Antibody changes against the OCT domain of Obg

The OCT domain of the GTPase Obg from Dictyoglomus thermophilum poses a mixed chemical problem. The site spans helices, strands and loops, where aromatic and aliphatic side chains lie among lysines, aspartates and asparagines. An antibody must cover the greasy surface while compensating the polar groups it takes out of water. All structures and outcomes here are model predictions, plausible but untested by experiment.

Target sequence: IQETKEGRVETEEIPEVIREKDLWILKDKKTESLANKLDLYNPQAFSYFSNYIKRRGIIKLINRAKVKDGEKIKIGDYIFKYNA

Starting antibody Fv: VH: EVQLVESGGGLVKPGGSLRLSCAASGFSISKYVMHWVRQTPEKRLEWVATITNRNGSTYFPDSVKGRFTISRDNAKNSLYLQMNSLRAEDTAVYYCARAWGPVVNGNNGENDVWGQGTTVTVSS VL: DIVMTQTPLSLSVTPGQPASISCKSSQRLSNFPGNGLYNWYLQKPGQSPQLLIYYGDDRASGVPDRFSGSGSGTDFTLKISRVEAEDVGVYYCMQQFLASITFGGGTKVEIK

Here is the predicted structure of the unmutated complex.
């Protein structure tokens, strides 16, 4: 049963990966915002980001979508070439 | 046409300093990760500096860290390499390069751009 | 630091014959999101280096399809299916992991 505005239910964002043309796109505002704030050339920032996407279930999501080796994934302003 | 032109090379004694310039045309330097790469007399290629486009973070190998700095002037569309405490091992042709490699931050395609190089000789 | 070992040091090839250049990295960098970036460059006589292959197997714009890259883990190969006179020069492999960039020692390719 859908509640009215009177009852307040905050829905956690559910990450999803969608295919657009030759590119996979992660739809998750929290992960996209984090990526855009970080300089992923920096090893400490990269390690933090890698752990974050693992804990948030992004790796499991990508596996479930059956992203293939050599395909590209966009996360925020970054594009990665996927290898399992 | 996309072009990079290095200048400022020359002969310098050990312990000296030198500032290299790289003028970019045909693109905005502020939108790309930029590198300095040197080629030794033995023809080995060595990375020496990177400046990112996002927040201007800089990165260096241990061989030059603390001695070299990289900067850019977006208004002049130019990249700079300040080299201090120069050593004979720093003798090389110095290239500036627009980020090579596939996709970093989504700004670059597959093309990589190098300048023609400027020669630095560190000798007594 | 990552060491890139490139072989052979030089290669003398009869025109129209294939050539193969090997590069080995001291460190495996292959899992998402920590993918290594693997490039091949050609420096023709009197010129600056130019990109041939990026991401291990993607050809740069304008590079003929006789050039191909392959490999996995720590072992990477550049193949030229039919060497032409304009392919003379020094070939370099390159690995990038985060901000760290390392080049191979180079392979000089000459025509017999």
């Amino acid at each position: 049963i859908q509640e009215t505005k009177e009852g307040r239910v905050e829905t956690e964002e559910i990450p999803e990966v969608i295919r657009e043309k030759d590119l996979w796109i992660l739809k998750d505002k929290k992960t996209e915002s984090l990526a855009n704030k970080l300089d992923l050339y920096n090893p400490q920032a990269f390690s933090y980001f890698s752990n974050y996407i693992k804990r948030r279930g992004i790796i499991k999501l990508i596996n479930r979508a059956k992203v293939k080796d050599g395909e590209k994934i966009k996360i925020g302003d970054y594009i990665f070439k996927y290898n399992a | 046409e996309v072009q990079l032109v290095e200048s400022g090379g020359g002969l310098v004694k050990p312990g000296g300093s030198l500032r290299l310039s790289c003028a970019a045309s045909g693109f905005s330097i502020s939108k790309y990760v930029m590198h300095w790469v040197r080629q030794t007399p033995e023809k080995r290629l060595e990375w020496v500096a990177t400046i990112t486009n996002r927040n201007g973070s800089t990165y260096f190998p241990d061989s030059v860290k603390g001695r070299f700095t990289i900067s850019r002037d977006n208004a002049k569309n130019s990249l700079y390499l300040q080299m201090n405490s120069l050593r004979a091992e720093d003798t090389a042709v110095y290239y500036c390069a627009r980020a090579w490699g596939p996709v970093v931050n989504g700004n670059n395609g597959e093309n990589d751009v190098w300048g023609q190089g400027t020669t630095v000789t560190v000798s007594s | 630091d990552i060491v890139m070992t490139q072989t052979p040091l030089s290669l003398s090839v009869t025109p129209g014959q294939p050539a193969s250049i090997s590069c080995k990295s001291s460190q495996r960098l292959s899992n998402f999101p920590g993918n290594g970036l693997y490039n091949w460059y050609l420096q023709k006589p009197g010129q600056s280096p130019q990109l041939l292959i990026y991401y291990g197997d993607d050809r740069a714009s304008g590079v003929p399809d006789r050039f191909s890259g392959s490999g996995s883990g720590t072992d990477f190969t550049l193949k030229i299916s039919r060497v032409e006179a304009e392919d003379v020069g020094v070939y370099y492999c390159m690995q990038q992991f985060l901000a760290s960039i390392t080049f191979g020692g180079g392979t000089k390719v000459e025509i017999k």

Numbering is sequential along each chain, rather than by an antibody scheme. Initially, light F32 and P33 in CDR-L1 cover a hydrophobic patch around target I53 and F80, while light D57 and D58 in CDR-L2 pair with target K81. CDR-L3 and heavy V33 meet target Y41, and CDR-H2 reaches target D39 and D77.

Mutant 1. The light chain takes F to D at position 32, P to M at 33 and Y to E at 55. Predicted binding is far weaker, and the starting design stays. No reliable pose emerges. A carboxylate plausibly suits the patch under light F32 poorly, but the changes are not separated.

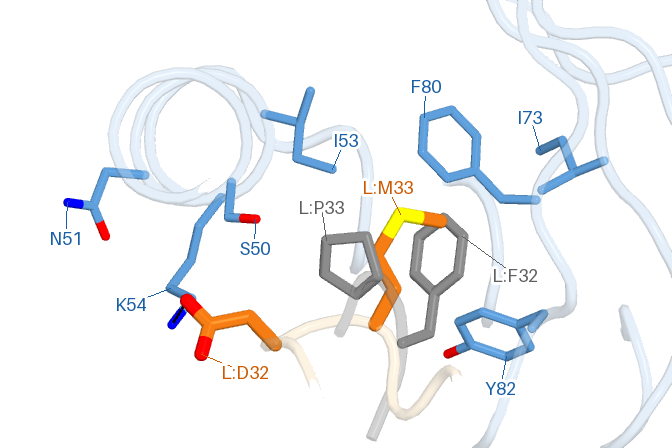
Light F32D and P33M near target I53, F80 and Y82, with old side chains gray, new ones orange and target residues blue. Dashes in these pictures mark polar contacts in a single prediction; the discussion ignores those that don't recur across predictions.

Mutant 2. Heavy R to K at position 54 joins light N to S at 35 and F to Y at 97. Predicted binding is essentially unchanged, so none is kept. Heavy K54 retains the hydrogen bond to target N36 but loses the D77 salt bridge. New hydrogen bonds from CDR-L1 to target N83 may compensate.

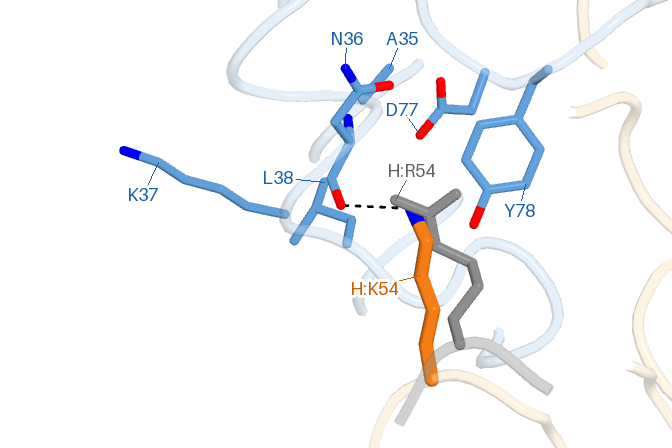
Heavy R54K beside target N36, D77 and Y78.

Mutant 3. Light L to V at position 98 is expected to enhance affinity slightly and is carried forward. Both side chains rest against target Y41, P43 and F46, so the contacts do not explain the gain.

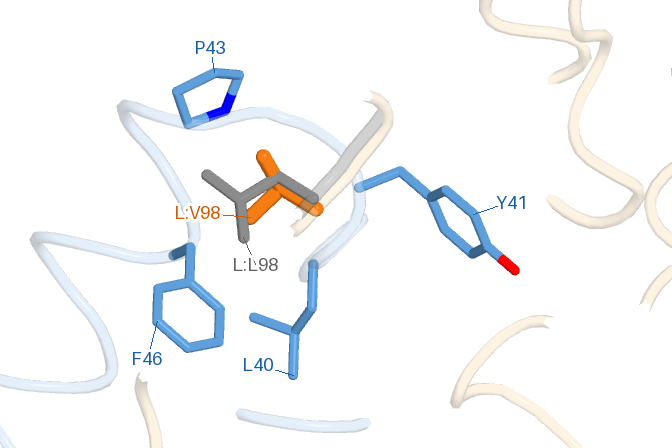
Light L98V with target Y41, P43 and F46.

Mutant 4. Heavy R to K at position 54 and P to E at 102, with light P to I at 33, are predicted to destabilize the complex and are dropped. Previously, heavy P102 touches target Y41 and light P33 covers the hydrophobic patch. The mutant cannot be placed with confidence, leaving the cause open.

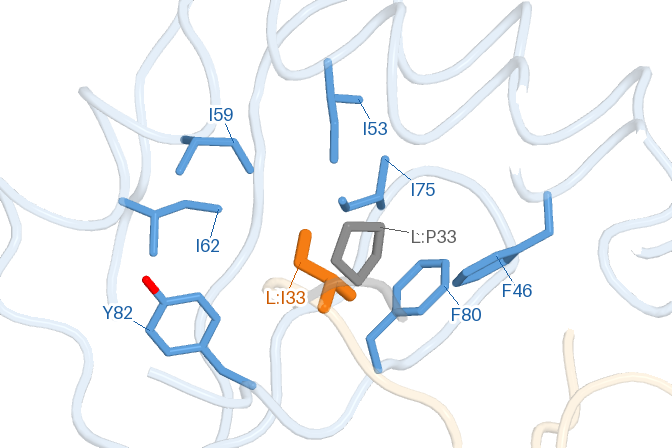
Light P33I among target F46, I53 and F80.

Mutant 5. Heavy N to F at position 55 accompanies light G to F at 34 and N to K at 35. Predicted binding is far stronger, making this the best design so far. Heavy F55 lies along target K37, L38 and D39, where asparagine has no lasting contact. Light F34 reaches target I75 and F80, whereas glycine only grazes F46. Light K35 still bonds to the backbone of target K81 and adds a salt bridge with D69. Nonpolar burial and charge pairing may both contribute, though no change is isolated.

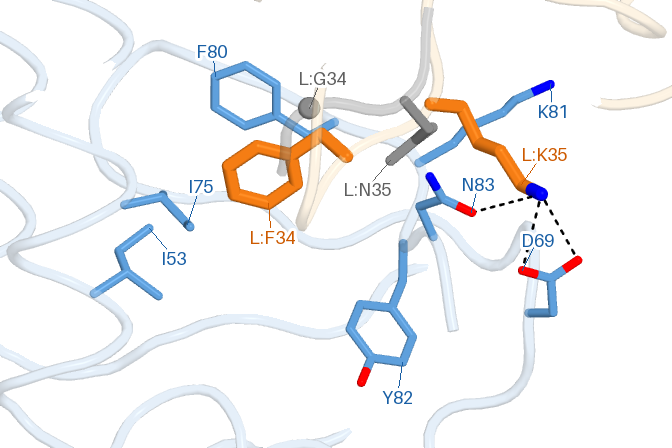
Light G34F and N35K with target D69, I75, F80 and K81.

Mutant 6. Heavy F to I at position 55, with light N to S at 31 and V to L at 98, leaves predicted affinity about level and is not adopted. Heavy I55 gives up target K37 but still covers L38 and D39, suggesting that an aliphatic group can serve here. Light S31 loosens contact with target F46, while light L98 keeps valine's partners.

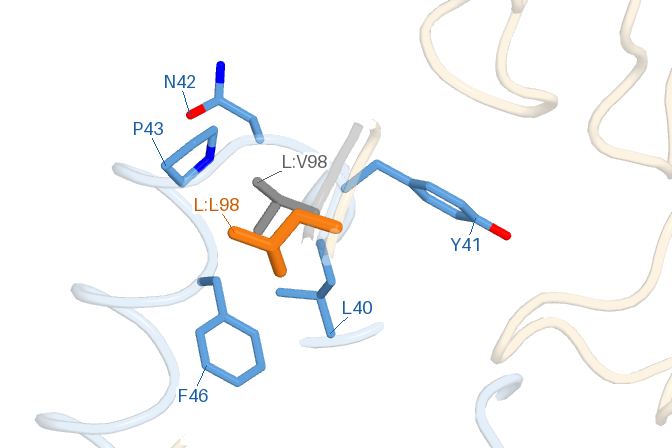
Light V98L against target Y41, P43 and F46.

Mutant 7. The changes are heavy R to I at position 54, light N to Y at 31 and light Y to I at framework position 54. They are expected to reduce affinity and are discarded. Heavy I54 still touches target Y78 but cannot reproduce arginine's hydrogen bonds to N36 and Y78, a plausible cost. Both light positions keep similar contacts.

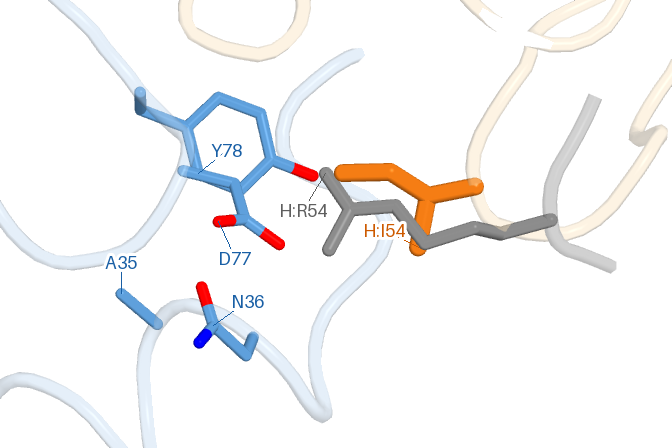
Heavy R54I near target N36, D77 and Y78.

Mutant 8. With heavy P to F at position 102, light K to T at 35 and light V to L at 98, predicted binding is weaker, and the best design so far stands. Light T35 preserves the backbone bond with target K81 but loses D69, Y82 and N83. A new backbone bond from heavy F102 to target I79 apparently cannot offset this.

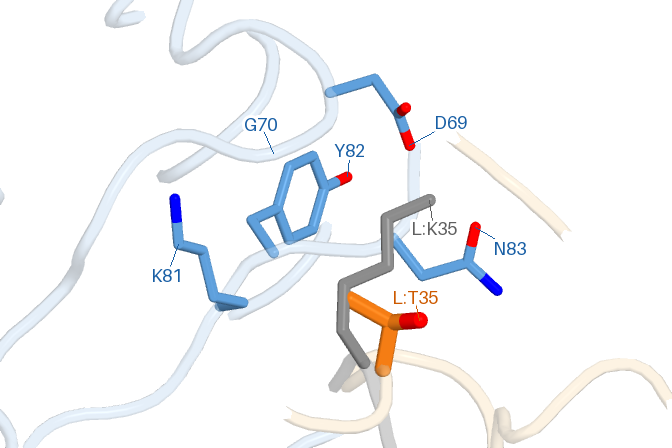
Light K35T beside target D69, K81 and N83.

Mutant 9. Heavy N to G at position 105 and N to I at 107 come with light P to I at 33. The set is predicted to stabilize the complex and is carried forward. Light I33 keeps proline's contacts with target I59 and N83 and adds Y82. In CDR-H3, where neither asparagine engages steadily, heavy G105 stays free and heavy I107 brushes target D77 and I79. Light I33 also appears in mutant 4, so its own contribution is uncertain.

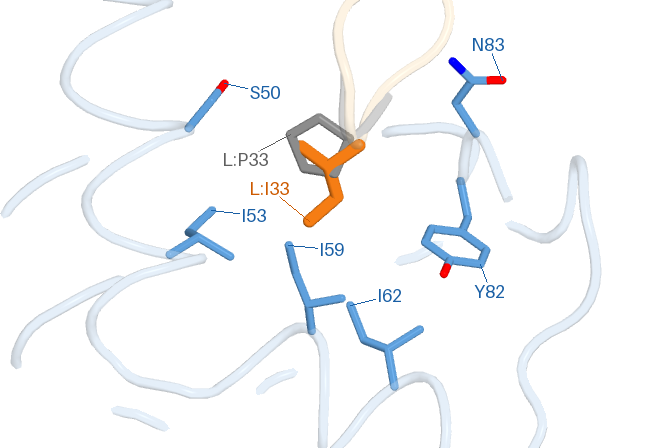
Light P33I with target I59, Y82 and N83.

Mutant 10. Heavy P to Y at position 102 makes little difference to predicted binding and is not kept. Tyrosine trades packing against target Y41 for F46 and F80, while its backbone bonds to Y41. The added contacts bring no evident benefit.

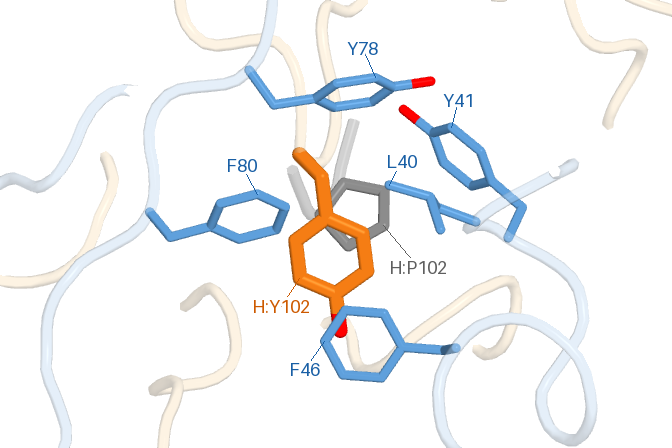
Heavy P102Y among target Y41, F46 and F80.

Mutant 11. Light F to S at position 32, I to F at 33 and K to P at 35 are expected to reduce affinity sharply and are rejected. Light S32 largely abandons target S50, N51, K54 and I59, although light F33 covers part of that surface. Light P35 has neither a charge for target D69 nor a backbone NH to offer K81, and losing both interactions probably matters.

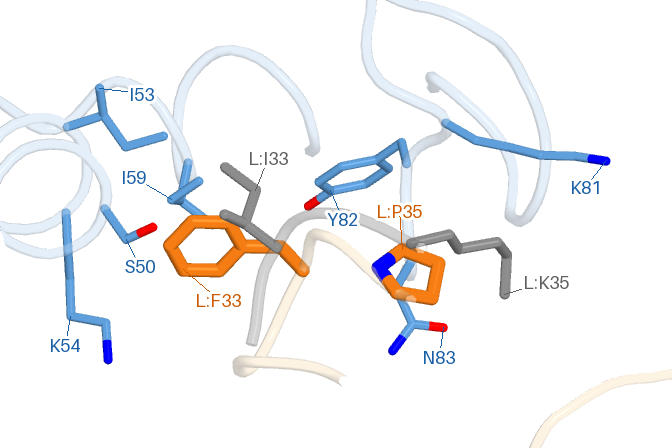
Light I33F and K35P near target I53, K81 and Y82.

Mutant 12. The heavy chain takes V to A at position 33, R to Q at 54 and P to H at 102. Predicted affinity holds steady, and nothing is retained. Heavy A33 still meets target Y41, while heavy H102 moves from Y41 to F46. Heavy Q54 exchanges the salt bridge with target D77 for a hydrogen bond to Y78, suggesting that a neutral polar group can suffice.

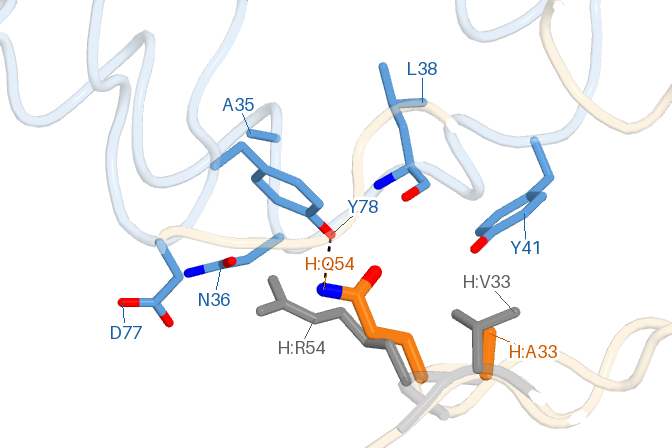
Heavy R54Q and V33A with target N36, Y41 and Y78.

Mutant 13. Heavy P to D at position 102 joins light F to I at 34 and K to P at 35. This is predicted to destabilize the complex greatly and is dropped. The pose shifts: light I34 leaves phenylalanine's site among target F46, F49, I53, I75 and F80 for N83. Light P35 settles against target F46 and F80, losing D69 and K81. CDR-L1 seems to slip out of register.

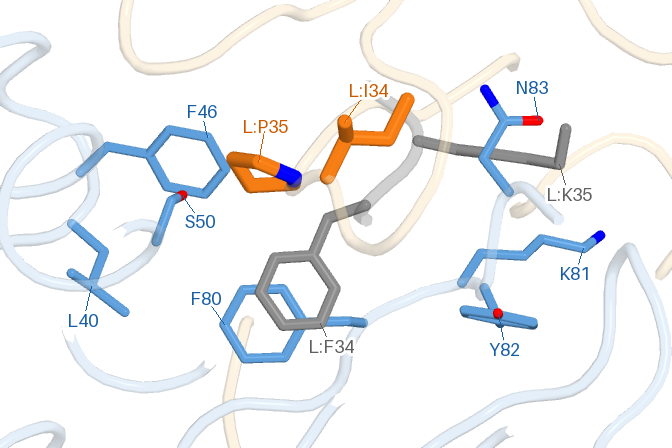
Light F34I and K35P near target F46, F80 and N83.

Mutant 14. After light D to Q at position 58, predicted binding is weaker, so aspartate stays. Its salt bridges with target K72 and K81 give way to a glancing contact with K72. As the only change, this points to the value of negative charge beside these lysines.

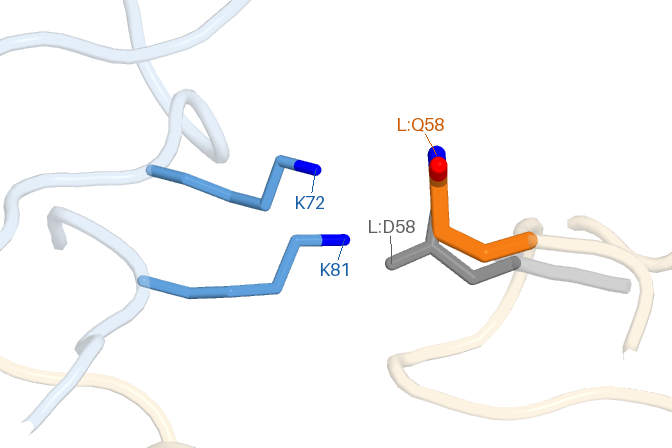
Light D58Q with target K72 and K81.

Mutant 15. Heavy F to S at position 55 and Y to Q at 59, plus light Y to W at 55, are expected to reduce affinity slightly and are set aside. Heavy S55 loses target K37 and L38 but hydrogen-bonds to D39, which heavy Q59 releases. Light W55 trades target F80 for K72 and I79, and light D58 loses its bridge to target K81. These exchanges may nearly cancel.

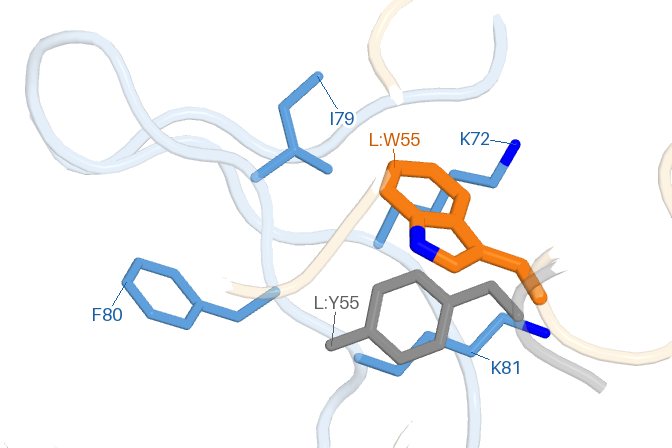
Light Y55W beside target K72, I79, F80 and K81.

Mutant 16. Heavy R to H at position 54 accompanies light F to L at 97 and V to F at 98. Predicted binding is weaker, and none is kept. Heavy H54 loses target N36 and D77, light L97 leaves target F46, and light F98 retains target P43 and F46 but not Y41. Any of these losses could contribute.

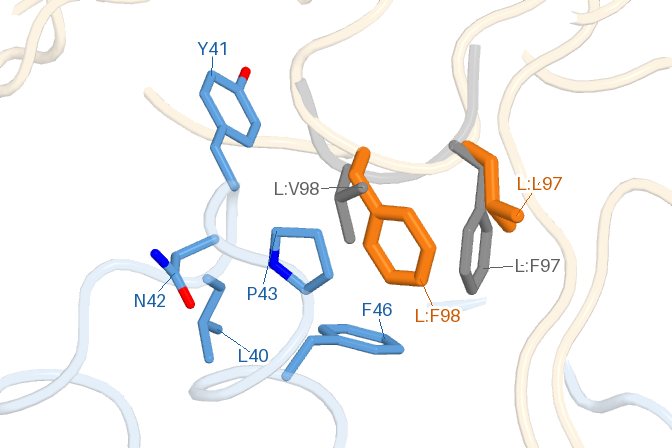
Light F97L and V98F near target Y41, P43 and F46.

The best design overall is mutant 9, with predicted binding far stronger than at the start and a confidently modelled interface. It carries heavy F55, G105 and I107, and light I33, F34, K35 and V98.

Final design: VH: EVQLVESGGGLVKPGGSLRLSCAASGFSISKYVMHWVRQTPEKRLEWVATITNRFGSTYFPDSVKGRFTISRDNAKNSLYLQMNSLRAEDTAVYYCARAWGPVVGGINGENDVWGQGTTVTVSS VL: DIVMTQTPLSLSVTPGQPASISCKSSQRLSNFIFKGLYNWYLQKPGQSPQLLIYYGDDRASGVPDRFSGSGSGTDFTLKISRVEAEDVGVYYCMQQFVASITFGGGTKVEIK

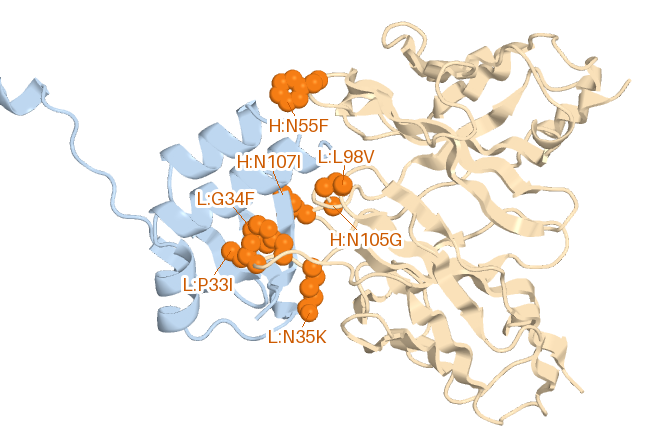
The final complex, with the target pale blue, the antibody pale orange and side chains that differ from the start as orange spheres.

The predictions favor a CDR-L1 with bulky hydrophobic residues at light 32 to 34, covering the target surface around F46, I53, I59 and F80. Beside them they favor lysine at light 35, which pairs with target D69 while its backbone bonds to K81. An acid at light 58 suits target K72 and K81, and valine at light 98 has a slight edge over leucine against target Y41, P43 and F46. Of these preferences, only those at light 58 and 98 rest on single changes.

On the heavy chain, the predictions lean toward a hydrophobic residue at 55 and a long, flexible hydrogen-bond donor at 54, while extra bulk at 102 brings no clear gain. They argue against small polar or acidic residues at light 32, proline at light 35, and removing the charge at light 58.